Q: What are the two sequences?

A: The target is a PTS EIIA type-2 domain-containing protein from Bacillales: MRFLDTSLISLDVEAKDAQEAIRAAGQLLVEIGAAEDSYVEAMLTAFQEQGPYIVVAPHIAIPHAKAESGVHEASVSFVRLKQPVAFGHPENDPVELVFALGSSSSSEHIDLLRRLTTLLNEPTNIEALKAARTPEDIEGLIESSIIEQGE

The starting design is a 69-residue minibinder: QESKSEKKVKLFEKSFDVLKEKNGGLSPEFKKTLINIGEVLIKYLKENFDDPDFDEKKALEEVKRRVNQ

Computed backbone of the complex, before any changes:
Amino acid sequence: MRFLDTSLISLDVEAKDAQEAIRAAGQLLVEIGAAEDSYVEAMLTAFQEQGPYIVVAPHIAIPHAKAESGVHEASVSFVRLKQPVAFGHPENDPVELVFALGSSSSSEHIDLLRRLTTLLNEPTNIEALKAARTPEDIEGLIESSIIEQGE
Amino acid sequence: QESKSEKKVKLFEKSFDVLKEKNGGLSPEFKKTLINIGEVLIKYLKENFDDPDFDEKKALEEVKRRVNQ
């Protein structure tokens, strides 16, 4: 499992719309070999077909796709957008923080969602994600958060 | 009777108890976030697994109930 290590983090990313933001987050999964290009295309298709329900909290989206679409290792990437973009959500737009989820089983998907939920529950973590200057700042935050949970 | 997907939603819901204990409750805004993430999980399970006994609407209502307990 690769949960938000430095190779999975990209800050101040320029994207003109939701599709570019989703592609940027998914491409990080591809670059480390956790997912195939077909998975990125599947995430874009899923967003097009199902709409913005993936915008789960103010300014935060969690794009993902079907398990069979080409994931080799459970992973989460993070993109912070330089300028927030609309995903079309009636309450939570615009989106600034994008977490792409790569999973190949329901057990992996649940584990990623539980880890992400724990991270997002703490307002200080959200502020740290917005304020981070380097991917290493975020990796350190994640490691401290996991250790404090005792999991 | 619980379907396989209902059991998986319950695994996710177990984290609600841990988060409530850690924080002395859940903020109204974070309750909405948990419900939205629960809906994401429910849709994922429906689309990825053939589980004819899985009732999505019932599962979502249960997530809402557990968040507010």

Q: Where do they meet?

A: Binder helix 1 lies along the target's helical stretch from S106 to N121. Binder helix 2 touches that stretch too, and reaches target loop residues including Y53, V56, I62 and A67. All structures and binding outcomes here are computed, not measured.

Q: Step 1 is F30->Q/Y44->N, both in binder helix 2. F30 rests against target T117, L120 and N121, while Y44 hydrogen-bonds to target S103 and touches H109. What happens?

A: The pair underperforms in silico, so the start remains the baseline. Q30 bonds to the target's N121 backbone, and N44 keeps H109 but loses S103. Removing two rings probably costs packing, though their effects cannot be separated here.

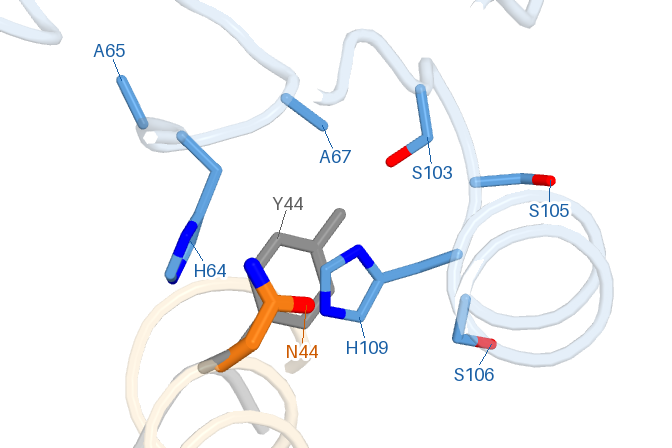
Y44->N near target S103 and H109, with the old side chain gray, the new one orange and target residues blue. Only one of the repeated predictions is pictured each time, with dashes for its possible hydrogen bonds; only those that persist from model to model count as bonds in the text.

Q: Step 2 is N36->E/F49->Y. N36, in helix 2, touches target V56 and hydrogen-bonds to its backbone; loop residue F49 leans on target S106.

A: This is a far poorer predicted binder. Y49 adds hydrogen bonds to target S106, but E36 trades the V56 backbone bond for one to N92 and sits near E91. Glutamate lacks asparagine's amide donor and brings like charges together, a plausible source of the damage.

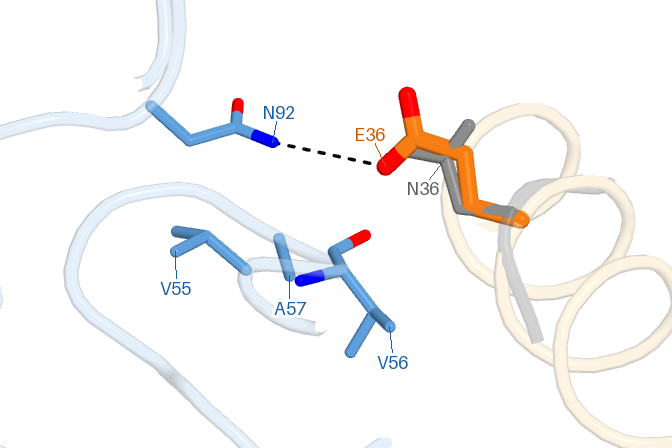
N36->E beside target V56, A57 and N92.

Q: Step 3 is L26->F/F30->Q/E39->Y. Loop residue L26 grazes target N121, F30 covers T117, L120 and N121, and E39, in helix 2, has no lasting contact.

A: The design outperforms the start in silico and becomes the baseline. Y39 settles against target Y53, Q30 bonds to the N121 backbone, and F26 still only brushes N121. The new aromatic contact may help, though no replacement is isolated. Since Q30 is tolerated here, Y44->N looks the likelier liability in step 1.

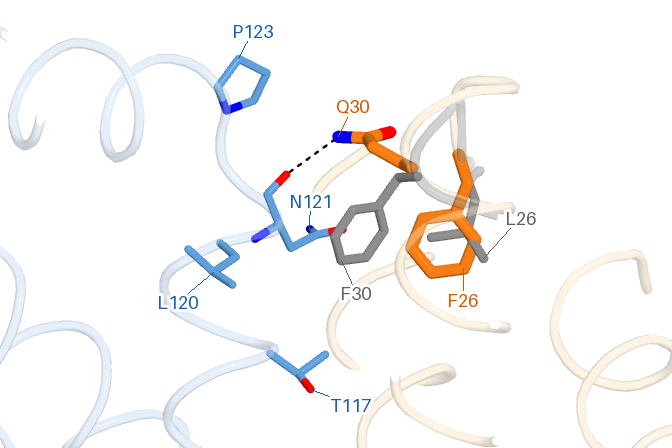
F30->Q and L26->F near target T117, L120 and N121.

Q: Step 4 is K8->E/F12->M/E29->D. In helix 1, K8 bonds to target S106 and touches I110, and F12 meets L113 and R114. E29, in helix 2, touches target P58.

A: Predicted binding is about the same, and the baseline stays. E8 keeps the S106 bond and I110 contact, M12 spans target I110, L113 and R114, and D29 lets go of P58. Methionine seems an adequate hydrophobic substitute for the ring.

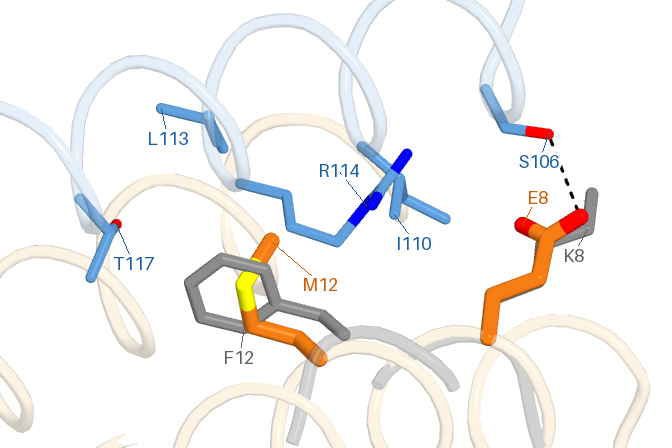
F12->M and K8->E along target S106, I110, L113 and R114.

Q: Step 5 is I37->L/V40->Q, midway along helix 2. I37 contacts target V56, L113 and T117; V40 contacts Y53 and I62.

A: These replacements are predicted to destabilize the complex. L37 loses target L113, and binder Y39 parts from Y53. Q40 gains hydrogen bonds to target H64 and H109, but these may not repay burying a polar amide among hydrophobic side chains.

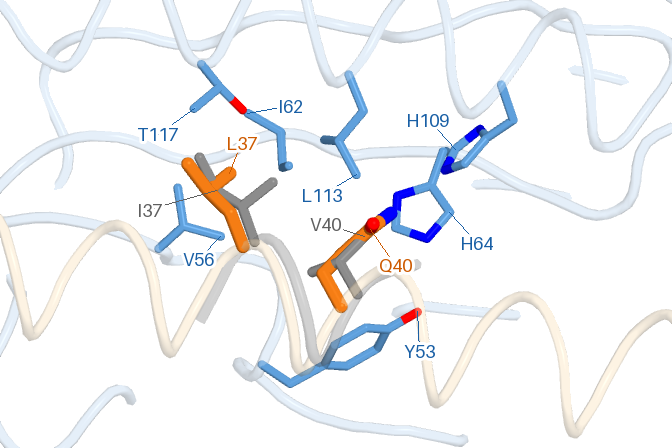
V40->Q and I37->L among target Y53, I62, H64, H109 and L113.

Q: Step 6 is L11->V/F26->L/F49->V. L11, in helix 1, has no stable contact, F26 skims target N121, and F49 rests on S106.

A: The prediction hardly moves, so nothing is kept. V11 lightly touches target I110 and R114, L26 has no regular partner, and V49 just reaches S106. Neither ring appears essential.

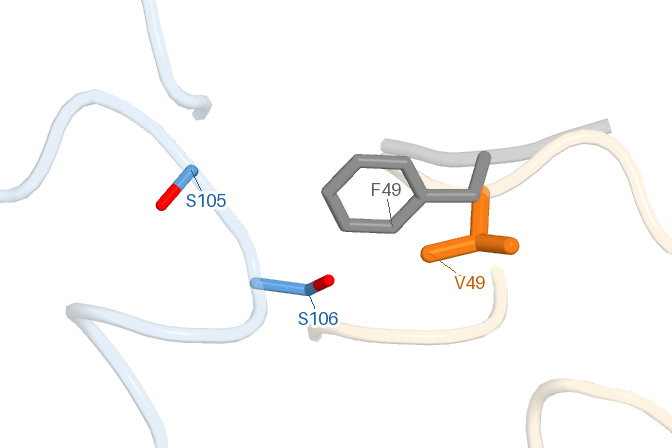
F49->V next to target S105 and S106.

Q: Step 7 is L11->K/F49->E. Again, L11 has no steady partner and F49 lies against target S106.

A: The result is a better predicted binder and the new baseline. E49 hydrogen-bonds to target S106 while staying against it, and binder Y44 now touches S106 as K8 leaves it. K11 makes no lasting contact. A carboxylate may suit the serine hydroxyl, but Y49 also bonded there, and the lysine could share the credit.

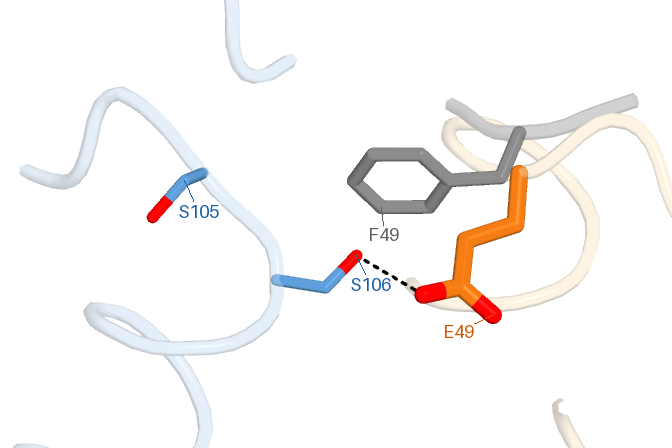
F49->E beside target S105 and S106.

Q: Step 8 is Q30->R/L41->F. Q30 bonds to the target's N121 backbone, and L41, in helix 2, nestles against target I110 and L113.

A: It underperforms the baseline in silico. R30 keeps its bond and adds another to N121, and F41 extends to target H109. However, binder K8, S15 and V40 lose contact with target I110, R114 and L113, respectively. The bulkier ring may disturb the neighboring fit.

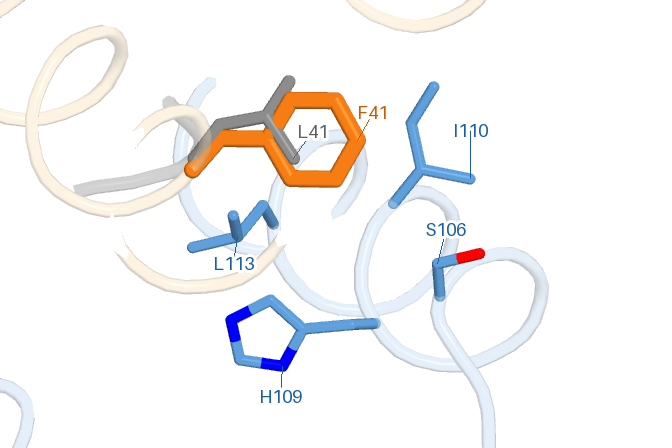
L41->F against target H109, I110 and L113.

Q: Step 9 is E2->L/N48->E. E2, in the opening loop, has no regular contact; N48, ending helix 2, bonds to the target's A67 backbone.

A: Computed binding is essentially unchanged, and the baseline holds. L2 finds no partner. E48 retains the bond and rests on A67, with nearby target E68 perhaps offsetting any gain through repulsion.

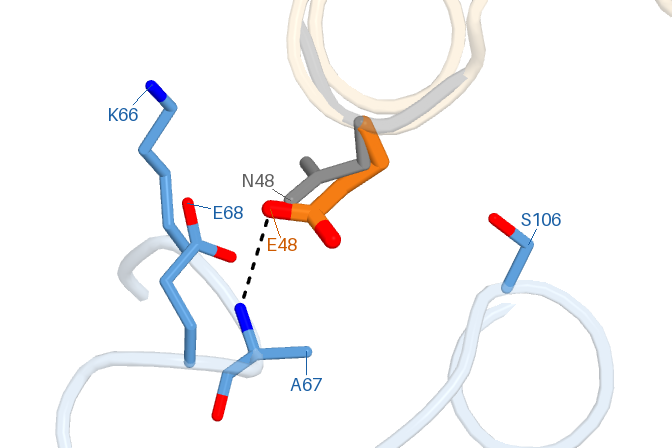
N48->E near target K66, A67 and E68.

Q: Step 10 is Y44->R/E47->Q. Y44 bonds to target S103 and touches S106 and H109; E47, late in helix 2, bonds to target Q50.

A: The pair makes a poorer predicted binder. Q47 preserves the Q50 bond. R44 bonds to the target's A65 backbone and touches K66 and H109, but gives up S103 and S106. A flexible, charged chain probably fills this spot less well than tyrosine.

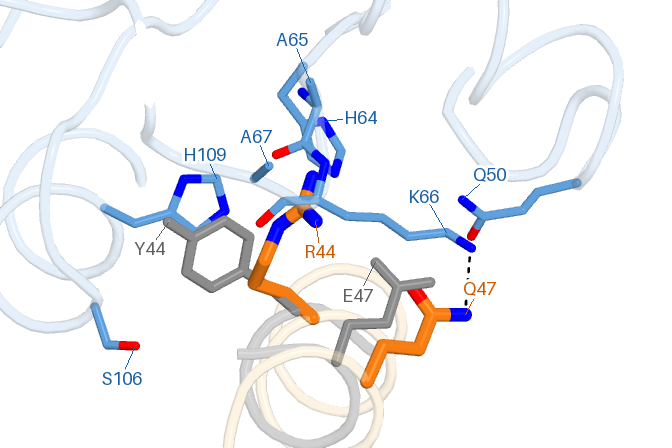
Y44->R and E47->Q near target Q50, A65, K66 and H109.

Q: Step 11 is V40->L/N48->E. V40 sits among target Y53, I62 and L113, and N48 bonds to the A67 backbone.

A: In silico it is about level with the baseline, which stays. L40 keeps target Y53 and L113 while exchanging I62 for H64, and E48 keeps the backbone bond. The pocket seems to accept a slightly larger aliphatic side chain.

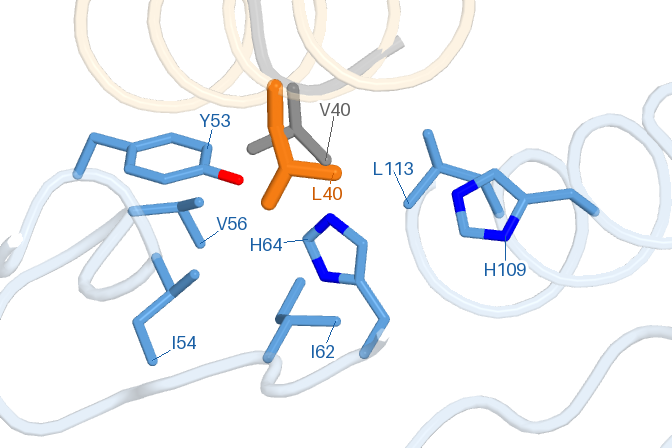
V40->L among target Y53, I62, H64 and L113.

Q: Step 12 is E47->Q/N48->K. The old residues bond to target Q50 and the A67 backbone, respectively.

A: No real change is predicted, and neither is adopted. Both bonds survive, and K48 adds one to the target's S104 backbone. Q47 looks tolerable, pointing to R44 as the problem in step 10. Binder Y44 also loses its S103 bond here, so that bond alone is unlikely to explain tyrosine's value.

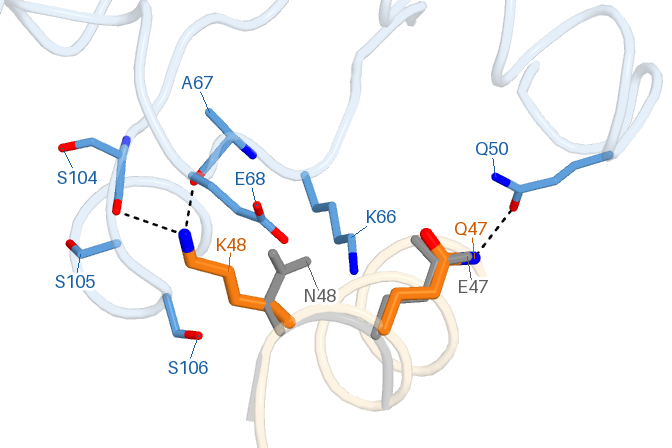
N48->K and E47->Q near target Q50, A67 and S104.

Q: Step 13 is V40->F/Y44->T. V40 touches target Y53, I62 and L113, while Y44 engages S103, S106 and H109.

A: The complex is predicted to be destabilized. F40 spreads further, reaching target I54, V56, H64, L101 and H109. T44 touches H64 and bonds to H109, but leaves both serines. Crowding at 40 or the missing ring at 44 could outweigh the added contacts.

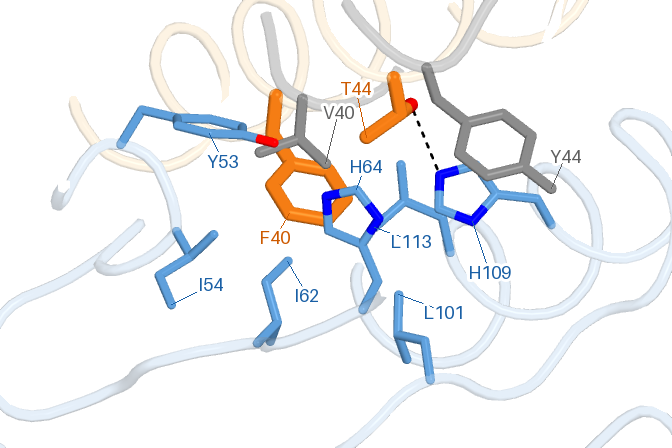
V40->F and Y44->T amid target Y53, I62, H64, L101 and H109.

Q: Step 14 is E29->K/N48->K. E29 lies against target P58, and N48 bonds to the A67 backbone.

A: It performs much like the baseline in silico and is not carried forward. K29 loses P58, while K48 bonds to the target's A67 and S104 backbones. The P58 contact seems dispensable, and position 48 apparently accepts either charge.

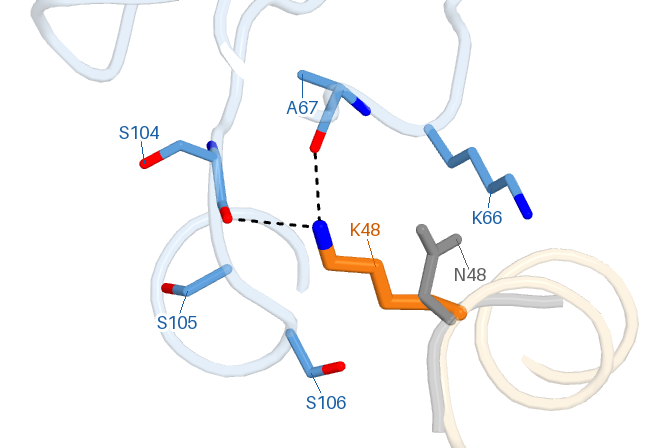
N48->K beside target K66, A67 and S104.

Q: Step 15 is Q30->R/Y44->L/E47->R. Q30 bonds to the target's N121 backbone, Y44 meets S103, S106 and H109, and E47 bonds to Q50.

A: The combination is a poorer predicted binder. R30 adds a bond to target N121, and R47 bonds to Q50, Y53 and H64. L44 touches H64 and H109 but neither serine. Losing tyrosine is again a likely cause, although R30 also features in step 8's decline.

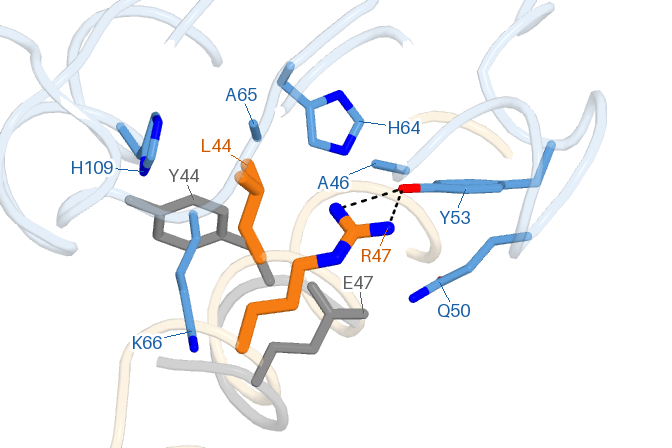
Y44->L and E47->R near target Q50, Y53, H64 and H109.

Q: Step 16 is K32->E/K43->H, both in helix 2. K32 brushes target V56 and E91, and K43 leans on Y53.

A: The prediction stays roughly even, leaving the baseline in place. H43 touches target Q50 as well as Y53, while E32 sits near the like-charged E91. The effects may be small or may cancel.

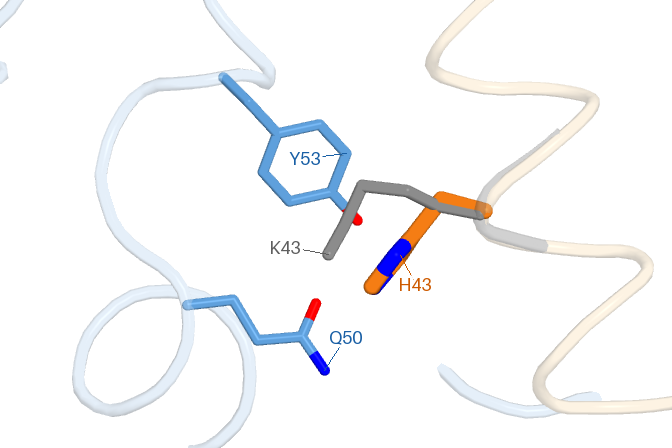
K43->H beside target Q50 and Y53.

Q: Step 17 is F16->Y/F26->Y/L45->M. F16, in helix 1, contacts target T117; F26 grazes N121; and L45, in helix 2, grazes S106.

A: This design underperforms in silico. Each new residue keeps its predecessor's partner, and binder Y44 gains contact with target S105. The contacts do not explain the decline.

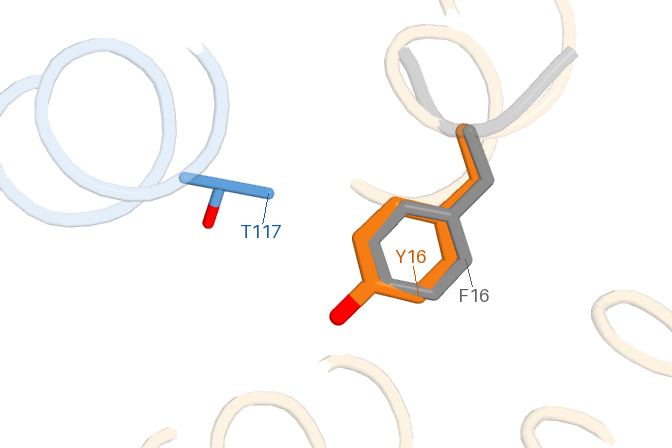
F16->Y next to target T117.

Q: Step 18 is N36->F/L41->Q/E49->F. N36 bonds to the target's V56 backbone, L41 rests on I110 and L113, and E49 bonds to S106.

A: It underperforms by a wide margin in silico. The binder cannot be placed reliably, so its new contacts are unknown. Phenylalanine side chains cannot make either hydrogen bond, and glutamine is a polar replacement at a hydrophobic patch. Because earlier baselines carry F49, positions 36 and 41 are the stronger suspects.

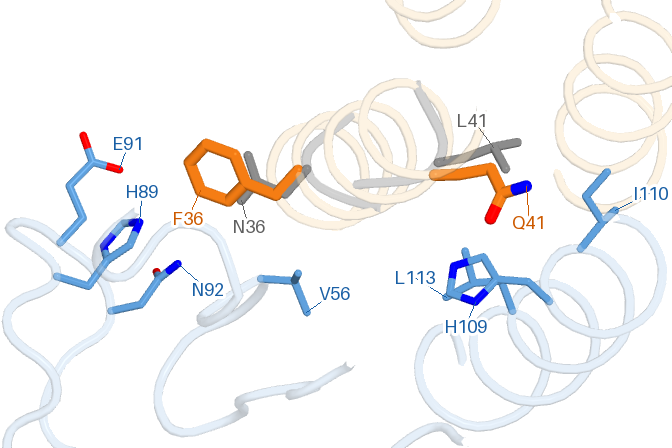
N36->F and L41->Q with target V56, E91, N92, I110 and L113.

Q: Which design is best overall?

A: The baseline from step 7, carrying L11->K/L26->F/F30->Q/E39->Y/F49->E, is a better predicted binder than the start and has a confidently modelled interface: QESKSEKKVKKFEKSFDVLKEKNGGFSPEQKKTLINIGYVLIKYLKENEDDPDFDEKKALEEVKRRVNQ

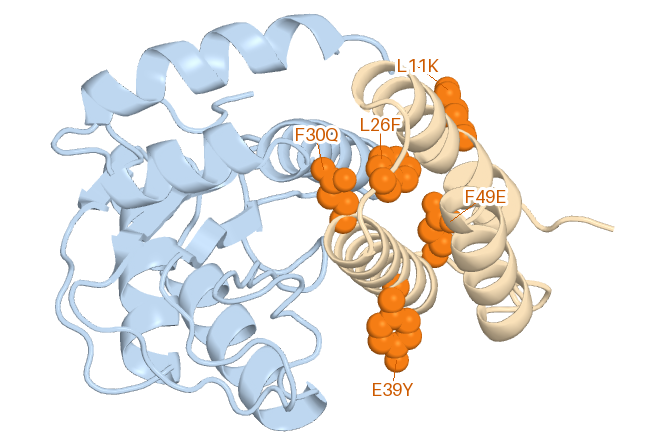
The final complex, with the target pale blue, the binder pale orange and side chains that differ from the start as orange spheres.

Q: What does this target want from a binder?

A: The predictions favor a hydrophobic center: binder I37 against target V56 and T117, valine or leucine at 40 against Y53 and L113, and L41 against I110 and L113. From helix 1, phenylalanine or methionine at 12 covers target L113 and R114.

Around that center, they favor binder N36 bonding to the target's V56 backbone and Y44 beside target H109; every design replacing either fares worse. The improved designs also bring Y39 against target Y53, Q30 to the N121 backbone and E49 to S106. Binder positions 29 and 48 tolerate varied polar or charged side chains.

The predictions disfavor designs with glutamine or phenylalanine at binder position 40 or 41, or arginine at 30. Since replacements always come in groups, these individual preferences remain inferences. Extra hydrogen bonds or contacts are no guarantee of better predicted binding, particularly when the central fit changes.